Designing a minibinder against a peptidase C39 domain

The binder covers a mixed surface on a peptidase C39 domain-containing protein from Polyangiaceae. Strands, loops and helices all contribute to it, presenting an exposed phenylalanine, a patch of aliphatic side chains and several lysines and arginines.

Target sequence: MYEQAAASARMVRQELAMSCGAACARQLLRDAAIDVPESTIRADAAFDPLDGIDARTLASTLSKMHAEAAVPMTYGGGAVHEEQLGALVHRAPFLALLRMPAGKHWVIVDRIEAGIVHVRDPGGITGDNSGSGMEATMKLGVFLEKWKRAFNGTVYRL

Starting design, an 84-residue minibinder: MDLSRLTDEQLISLLRQALAENPDFASNPAARAAWDALARRNGLDPEPGRRFMARNPGIYETDEDVREFVRFKRSNGDDDDGRL

Co-folded model of the target and the binder:
């Protein structure tokens, strides 16, 4: 449950139902001034229309595309223990896999402040015609539960 | 019991049932045996999943939860979970 959510040009909209991970990767690359279409990311990551893209594969694709653009950044992907959340915040932005009602969903976590998690979500807001994703907030306790239910799936800078 | 004769779905159900009876993986030999059999059959080192389940009790409520966990570890490989 998001406390606040608004359409934002700072977040690309996912192009396909299960392409949230590819959209998050596209946006992280875009944050680094690397312009890669989602379809190129999906092809490199062997996107599965039913299951999307796992954390390790997202990390590998992000690292590869940074290297190809000569803007070096290496990513790791996998489970991260929740007691390491402070270290993750120092490496923000990072990707977190969340168990949402519709299924597992990748978001970008930009910061955690005063018990509020600030995310960029490649999903759309009902009635929004901008074609953007959203910036949103959730309480830390809500974030931790959804993250735990998705086995703390994470993509992070090394 | 000879776990090598069971299907993946039977082992998933055994693991879920064992965790339902005792959510503390570290003190749950039935859960450990079922997990070890599942992991090795799928070409995985059992140790990272053992550690994860010990640290994260209470999220394996259905057979689907356990199946998703197996799929998660298959994607994650044998990497050391949780360290940055």
């Amino acid at each position: 449950m998001y406390e606040q959510a608004a359409a934002s040009a700072r977040m690309v909209r996912q192009e396909l139902a299960m392409s949230c991970g590819a959209a998050c990767a596209r946006q992280l690359l875009r944050d680094a001034a690397i312009d890669v279409p989602e379809s190129t990311i999906r092809a490199d990551a062997a996107f599965d229309p039913l299951d999307g893209i796992d954390a390790r594969t997202l990390a590998s694709t992000l690292s590869k595309m940074h290297a190809e653009a000569a803007v070096p950044m290496t990513y790791g992907g996998g489970a991260v223990h929740e007691e390491q959340l402070g270290a993750l915040v120092h490496r923000a932005p990072f990707l977190a896999l969340l168990r949402m009602p519709a299924g597992k969903h990748w978001v970008i976590v930009d910061r955690i402040e005063a018990g509020i998690v600030h995310v960029r979500d490649p999903g759309g807001i009902t009635g929004d015609n901008s074609g953007s994703g959203m910036e949103a907030t959730m309480k830390l306790g809500v974030f931790l539960e959804k993250w735990k239910r998705a086995f703390n799936g994470t993509v992070y800078r090394l | 019991m000879d776990l090598s004769r069971l299907t993946d779905e039977q082992l998933i159900s055994l693991l879920r049932q064992a965790l339902a009876e005792n959510p503390d993986f570290a003190s749950n030999p039935a859960a450990r045996a079922a997990w070890d059999a599942l992991a090795r059959r799928n070409g995985l080192d059992p140790e990272p999943g053992r550690r994860f389940m010990a640290r994260n009790p209470g999220i394996y409520e259905t057979d689907e939860d356990v199946r998703e966990f197996v799929r998660f570890k298959r994607s994650n490989g044998d990497d050391d979970d949780g360290r940055l």

Every structure here is a model, and every statement about binding is a prediction drawn from the modeled interface rather than a measurement.

At the start, binder Phe52, Ile59, Glu68, Phe69 and Phe72 gather around target Phe151. The binder's Glu61, Glu68 and Asp79 form salt bridges to basic target residues, and its tail runs past target Ala79 to end in Leu84. Each variant is made from, and compared with, the parent sequence, meaning the best design so far. Changes are carried forward only when a variant scores above its parent.

1. G82F leaves predicted binding about the same. Gly82, in the binder's tail, makes a backbone hydrogen bond with the backbone of target Ala79. Phenylalanine gives up that bond and rests against target Tyr156, while binder Phe52 loses touch with Ala79. The new aromatic contact may simply offset these losses.

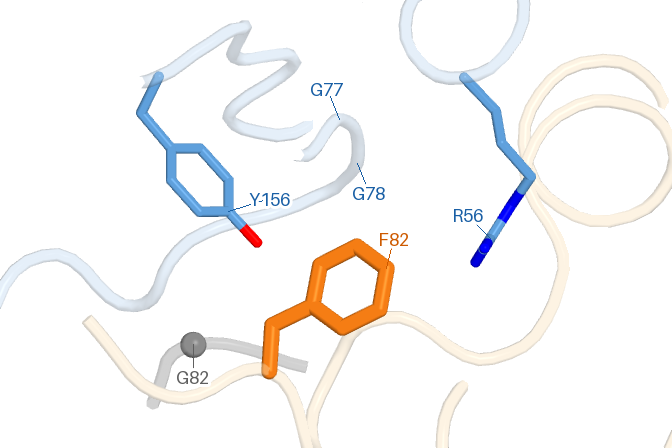
G82F near target Arg56, Gly77, Gly78 and Tyr156, with the old binder laid onto the new pose, the old side chain gray, the new one orange and target residues blue. The close-ups each come from a single predicted structure, whose polar contacts are dashed; the text follows the consensus of the predictions, so the two can differ.

2. F52R is predicted to bind far more weakly. Phe52, in the binder's third helix, lies against target Ala79 and Phe151. The variant cannot be placed reliably on the target, so its contacts are unknown. A long, positive side chain may be unwelcome beside these nonpolar groups, on a surface already rich in positive charge.

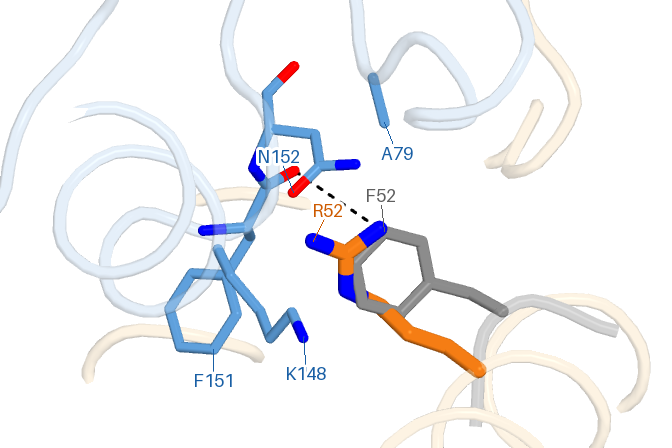
F52R with target Ala79, Lys148, Phe151 and Asn152.

3. F72H+S75T scores below the parent sequence. Both positions lie in the binder's fourth helix, where Phe72 spans target Ala79 and Phe151, and Ser75 meets target Asp54. Histidine is smaller and more polar than phenylalanine, and the branched threonine is less suited to a helix than serine. Either could be responsible, and the model offers no dependable arrangement to inspect.

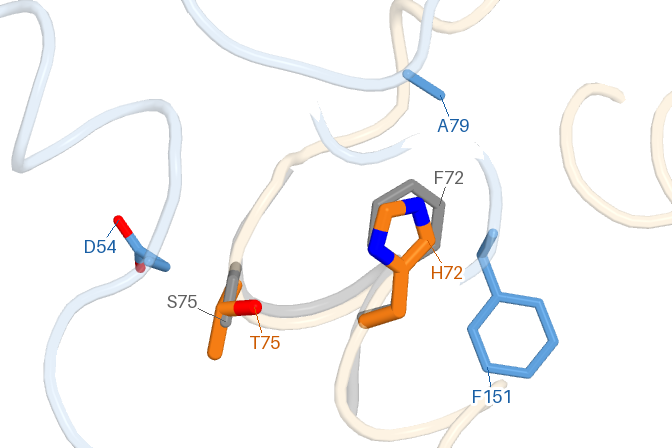
F72H+S75T with target Asp54, Ala79 and Phe151.

4. I59Q+D79W is expected to be a weaker binder. Ile59, in a binder loop, nestles against target Lys148, Arg149 and Phe151, while binder Asp79 pairs with target Arg56. Glutamine makes the first site more polar, and tryptophan removes the charge needed for the salt bridge. With the docking uncertain and both changes made together, their costs cannot be separated.

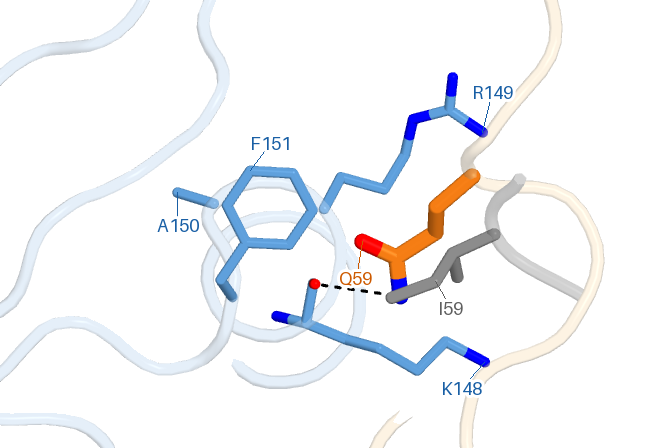
I59Q with target Lys148, Arg149, Ala150 and Phe151.

5. E61L+F72D falls far behind in the prediction. Leucine cannot keep the salt bridge between the binder's loop residue Glu61 and target Arg149. Aspartate puts a short, charged group where Phe72 covers target Ala79 and Phe151. No trustworthy complex emerges, but both the lost ion pair and a charge among nonpolar groups are plausible penalties.

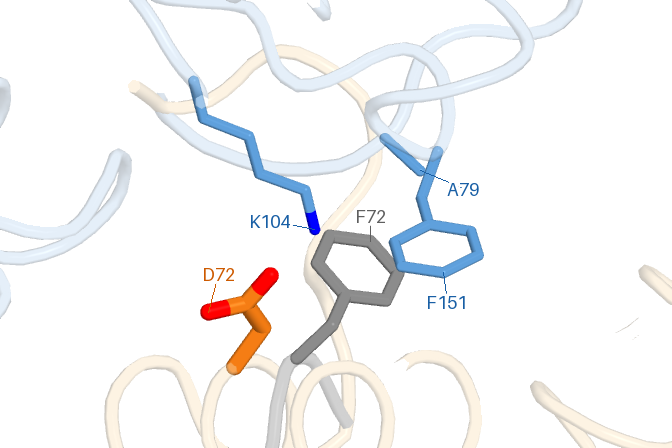
F72D with target Ala79, Lys104 and Phe151, the variant laid onto the earlier design's pose.

6. With G82D, the prediction is essentially unchanged. The backbone bond from binder Gly82 to target Ala79 gives way to a contact between aspartate and target His81, and binder Phe52 again parts from Ala79. Since an aromatic and an acidic residue fare alike here, this part of the tail appears adaptable.

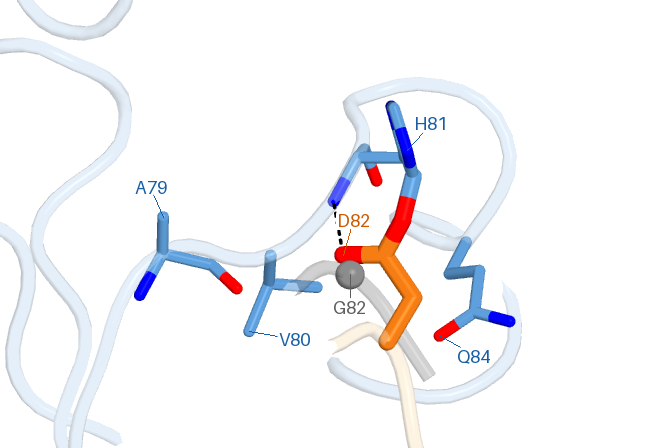
G82D with target Ala79, Val80, His81 and Gln84.

7. F72L is predicted to impair binding. Leucine keeps this position in the fourth helix hydrophobic but lacks the broad ring that reaches both Ala79 and Phe151 on the target. Its own contacts are unresolved. Because this change stands alone, it suggests that the site needs the size or flat shape of phenylalanine as well as its nonpolar character.

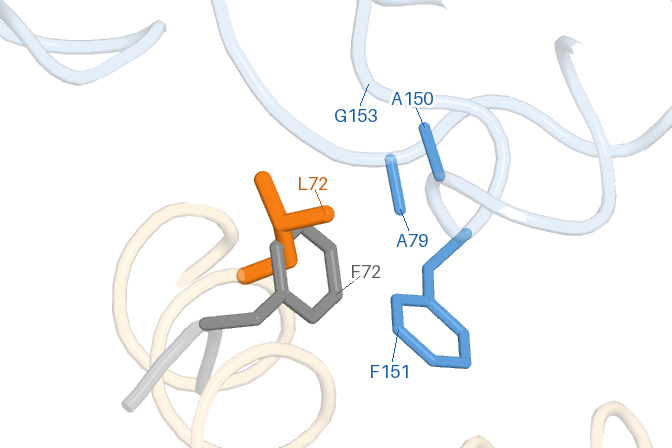
F72L with target Ala79, Ala150, Phe151 and Gly153.

8. F52D+L84Q comes out behind the parent sequence in the prediction. Aspartate replaces the binder ring next to target Ala79 and Phe151. Glutamine replaces the terminal Leu84, which sits among target Val80, Ala87, Leu88 and Tyr156. Two nonpolar contacts thus receive polar groups, and the poorly defined complex does not reveal which matters more.

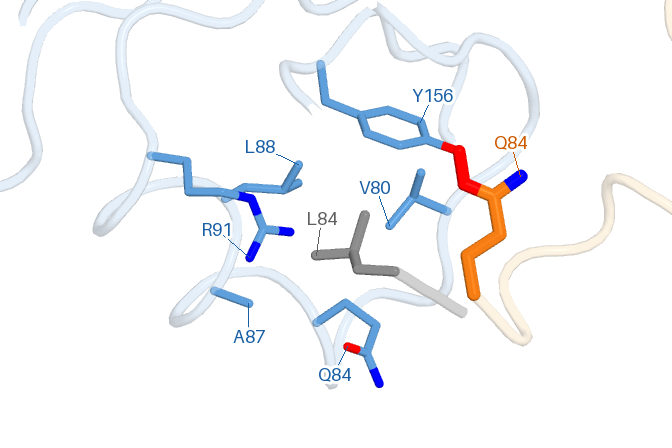
L84Q with target Val80, Gln84, Ala87, Leu88, Arg91 and Tyr156.

9. I59T+L84E is expected to be a much weaker binder. Threonine offers less hydrocarbon than Ile59 to target Phe151 and the stems of Lys148 and Arg149. Glutamate brings a charge to the hydrophobic patch occupied by binder Leu84. The model settles on no clear placement, although weakening both sites at once would be consistent with the large drop.

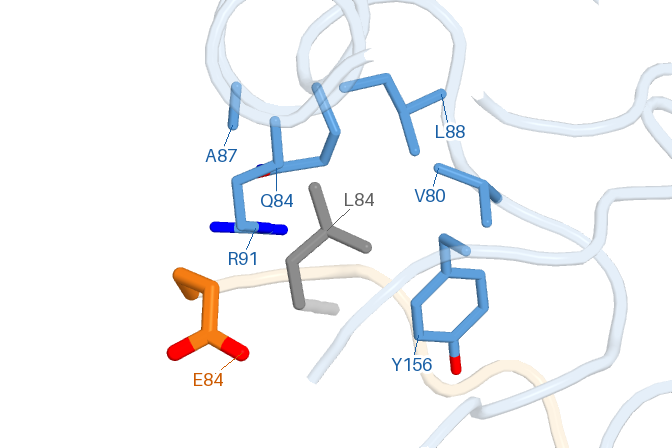
L84E with target Val80, Gln84, Ala87, Leu88, Arg91 and Tyr156.

10. N76E+R83A is predicted to bind more tightly and becomes the parent sequence. In the fourth helix, Glu76 keeps the backbone hydrogen bond that Asn76 makes to target Arg56 and adds a hydrogen bond to the backbone of target Ala79. In the tail, Arg83 only grazes target His81 and Tyr156, and alanine is just as marginal, near His81 and Gln84. Binder Phe52 loses its Ala79 contact. The added bond may help, as may the more negative charge facing a basic surface, but neither change is tested alone.

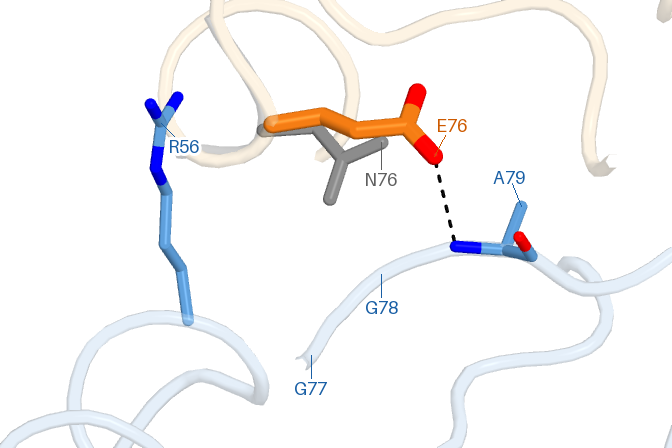
N76E with target Arg56, Gly77, Gly78 and Ala79.

11. F52Q scores far above the parent sequence and takes its place. Binder Phe52, by now resting only on target Phe151, is replaced by a glutamine that hydrogen bonds to that residue's backbone. Binder Phe72 also gains a contact with target Gly153. The gain comes despite lost backbone hydrogen bonds from binder Pro57, Asp81 and Leu84 to target Lys148, His81 and Gln84, respectively. Arginine fares badly here in the starting design, so the benefit probably reflects the reach and neutral amide of glutamine rather than polarity in general.

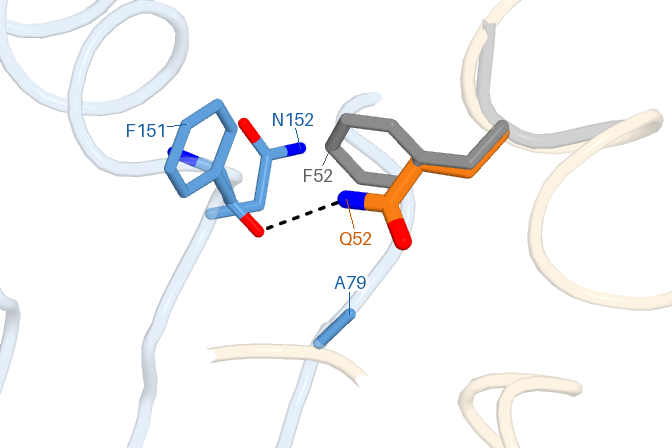
F52Q with target Ala79, Phe151 and Asn152.

12. Q52T+F69Y is predicted to impair binding severely. Threonine is probably too short to reproduce the bond from binder Gln52 to the backbone of target Phe151. Tyrosine adds a hydroxyl to Phe69, a fourth-helix residue that presses on Phe151, where there may be neither room nor a partner for it. The variant's binding geometry is too uncertain to check either idea.

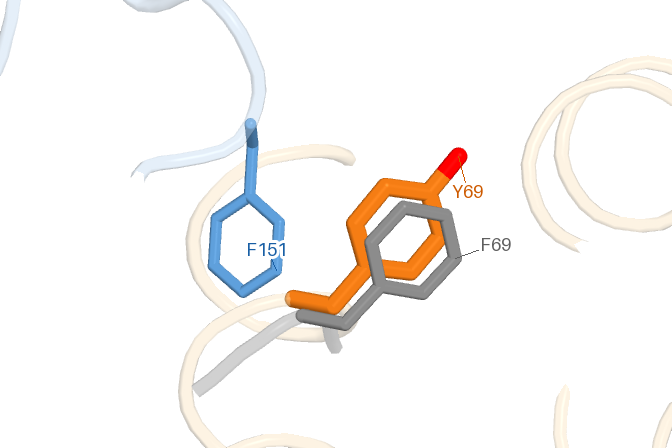
F69Y with target Phe151.

13. F69Y+A83L also scores far below the parent sequence. Binder Gln52 is intact this time, and leucine enlarges a tail residue that only brushes target Tyr156. Again the binder finds no well-defined position. Two large drops sharing F69Y cast suspicion on the hydroxyl near target Phe151, though each has a second change that could contribute.

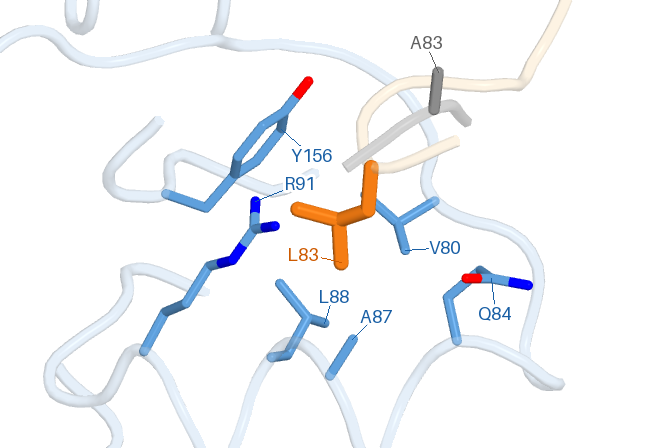
A83L with target Val80, Gln84, Ala87, Leu88, Arg91 and Tyr156.

14. For I59A+F69S, the prediction is much weaker binding. Binder Ile59 and Phe69 both lie against target Phe151, and Ile59 also covers Lys148 and Arg149. Shrinking the pair removes much of the nonpolar surface around the target ring. That probably undermines the interface, although the new contacts cannot be read from the model.

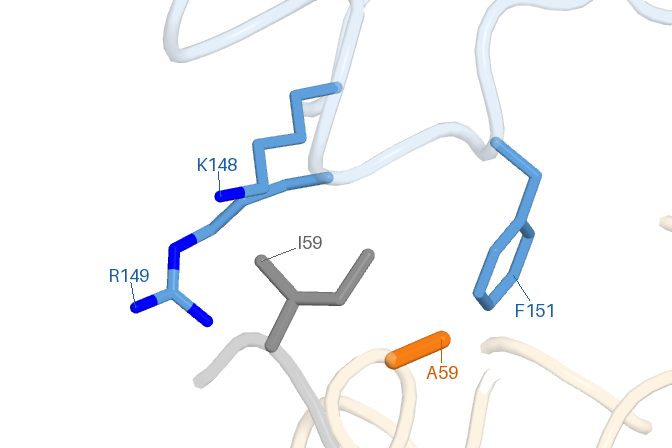
I59A with target Lys148, Arg149 and Phe151.

15. F69R+D80F comes out far behind in the prediction. Arginine puts a positive charge where binder Phe69 meets target Phe151, while phenylalanine replaces Asp80, a tail residue with no lasting target contact. The complex is not modeled with confidence. Position 69 is the likelier culprit, but losing the acid could also matter near a basic surface.

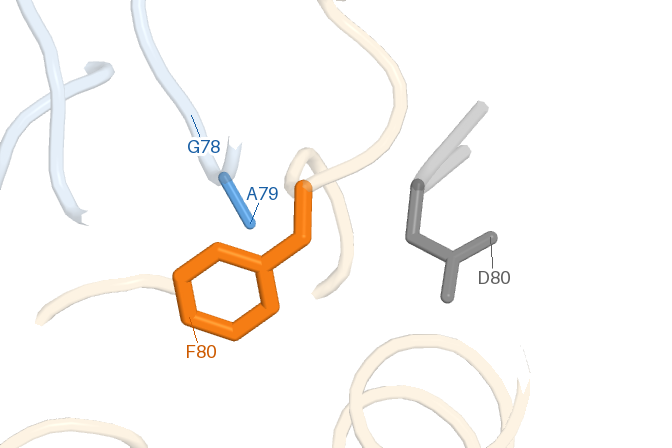
D80F with target Gly78 and Ala79.

16. D81K is predicted to bind more weakly. In the parent sequence, the tail residue Asp81 has no persistent contact with the target, and lysine only skims target Gly77, Ala79 and Tyr156. These contacts do not explain the decline. Reversing the charge may reduce attraction to the target's basic residues or alter how the tail lies.

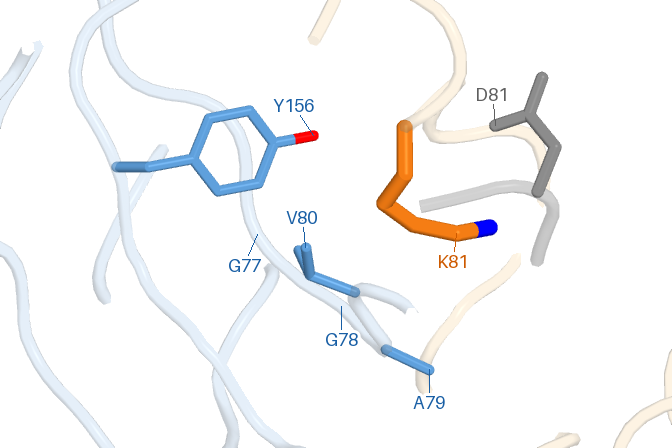
D81K with target Gly77, Gly78, Ala79, Val80 and Tyr156, the old binder laid onto the new pose.

17. A37E+S75A is predicted to improve binding, and both changes are kept. Position 37, in the binder's second helix, makes no steady target contact before or after. Ala75 sits against target Asp54 just as Ser75 does, so the contacts leave the gain unexplained. Alanine may stabilize the fourth helix, or the extra negative charge may help at a distance.

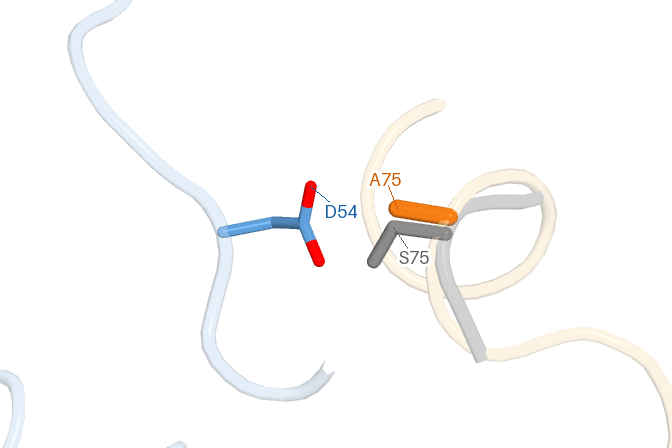
S75A with target Asp54.

The best design is variant 17, which carries A37E+F52Q+S75A+N76E+R83A. It is predicted to bind far more tightly than the starting design, and its interface is modeled with confidence.

Final sequence: MDLSRLTDEQLISLLRQALAENPDFASNPAARAAWDELARRNGLDPEPGRRQMARNPGIYETDEDVREFVRFKRAEGDDDDGAL

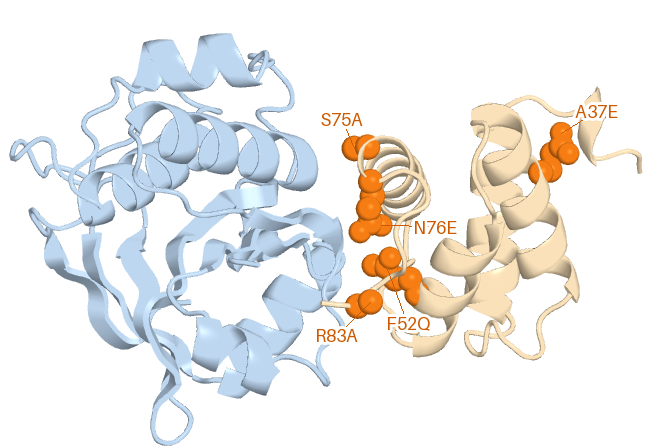
The whole final complex, with the target pale blue, the binder pale orange and side chains that differ from the start shown as orange spheres.

The predictions favor a binder that surrounds target Phe151 with large nonpolar side chains, here Ile59, Phe69 and Phe72, joined in the final model by Tyr60. Next to this cluster they favor glutamine at binder position 52, bonded to the target backbone, and at the tail they favor Leu84 on the patch formed by target Val80, Ala87, Leu88 and Tyr156. The evidence is most direct for positions 52 and 72, since 59, 69 and 84 are changed only alongside other positions.

Around these sites, the favored design carries acids. Binder Glu61 pairs with target Arg149, binder Glu68 pairs with target Lys104, and binder Glu76 bonds to the backbone of target Ala79. Alanine is accommodated at binder positions 75 and 83, and position 82 tolerates quite different residues. The predictions argue against smaller or more polar residues at 59, 69, 72 and 84, including even the modest step to tyrosine at 69, and against arginine at 52 or lysine at 81.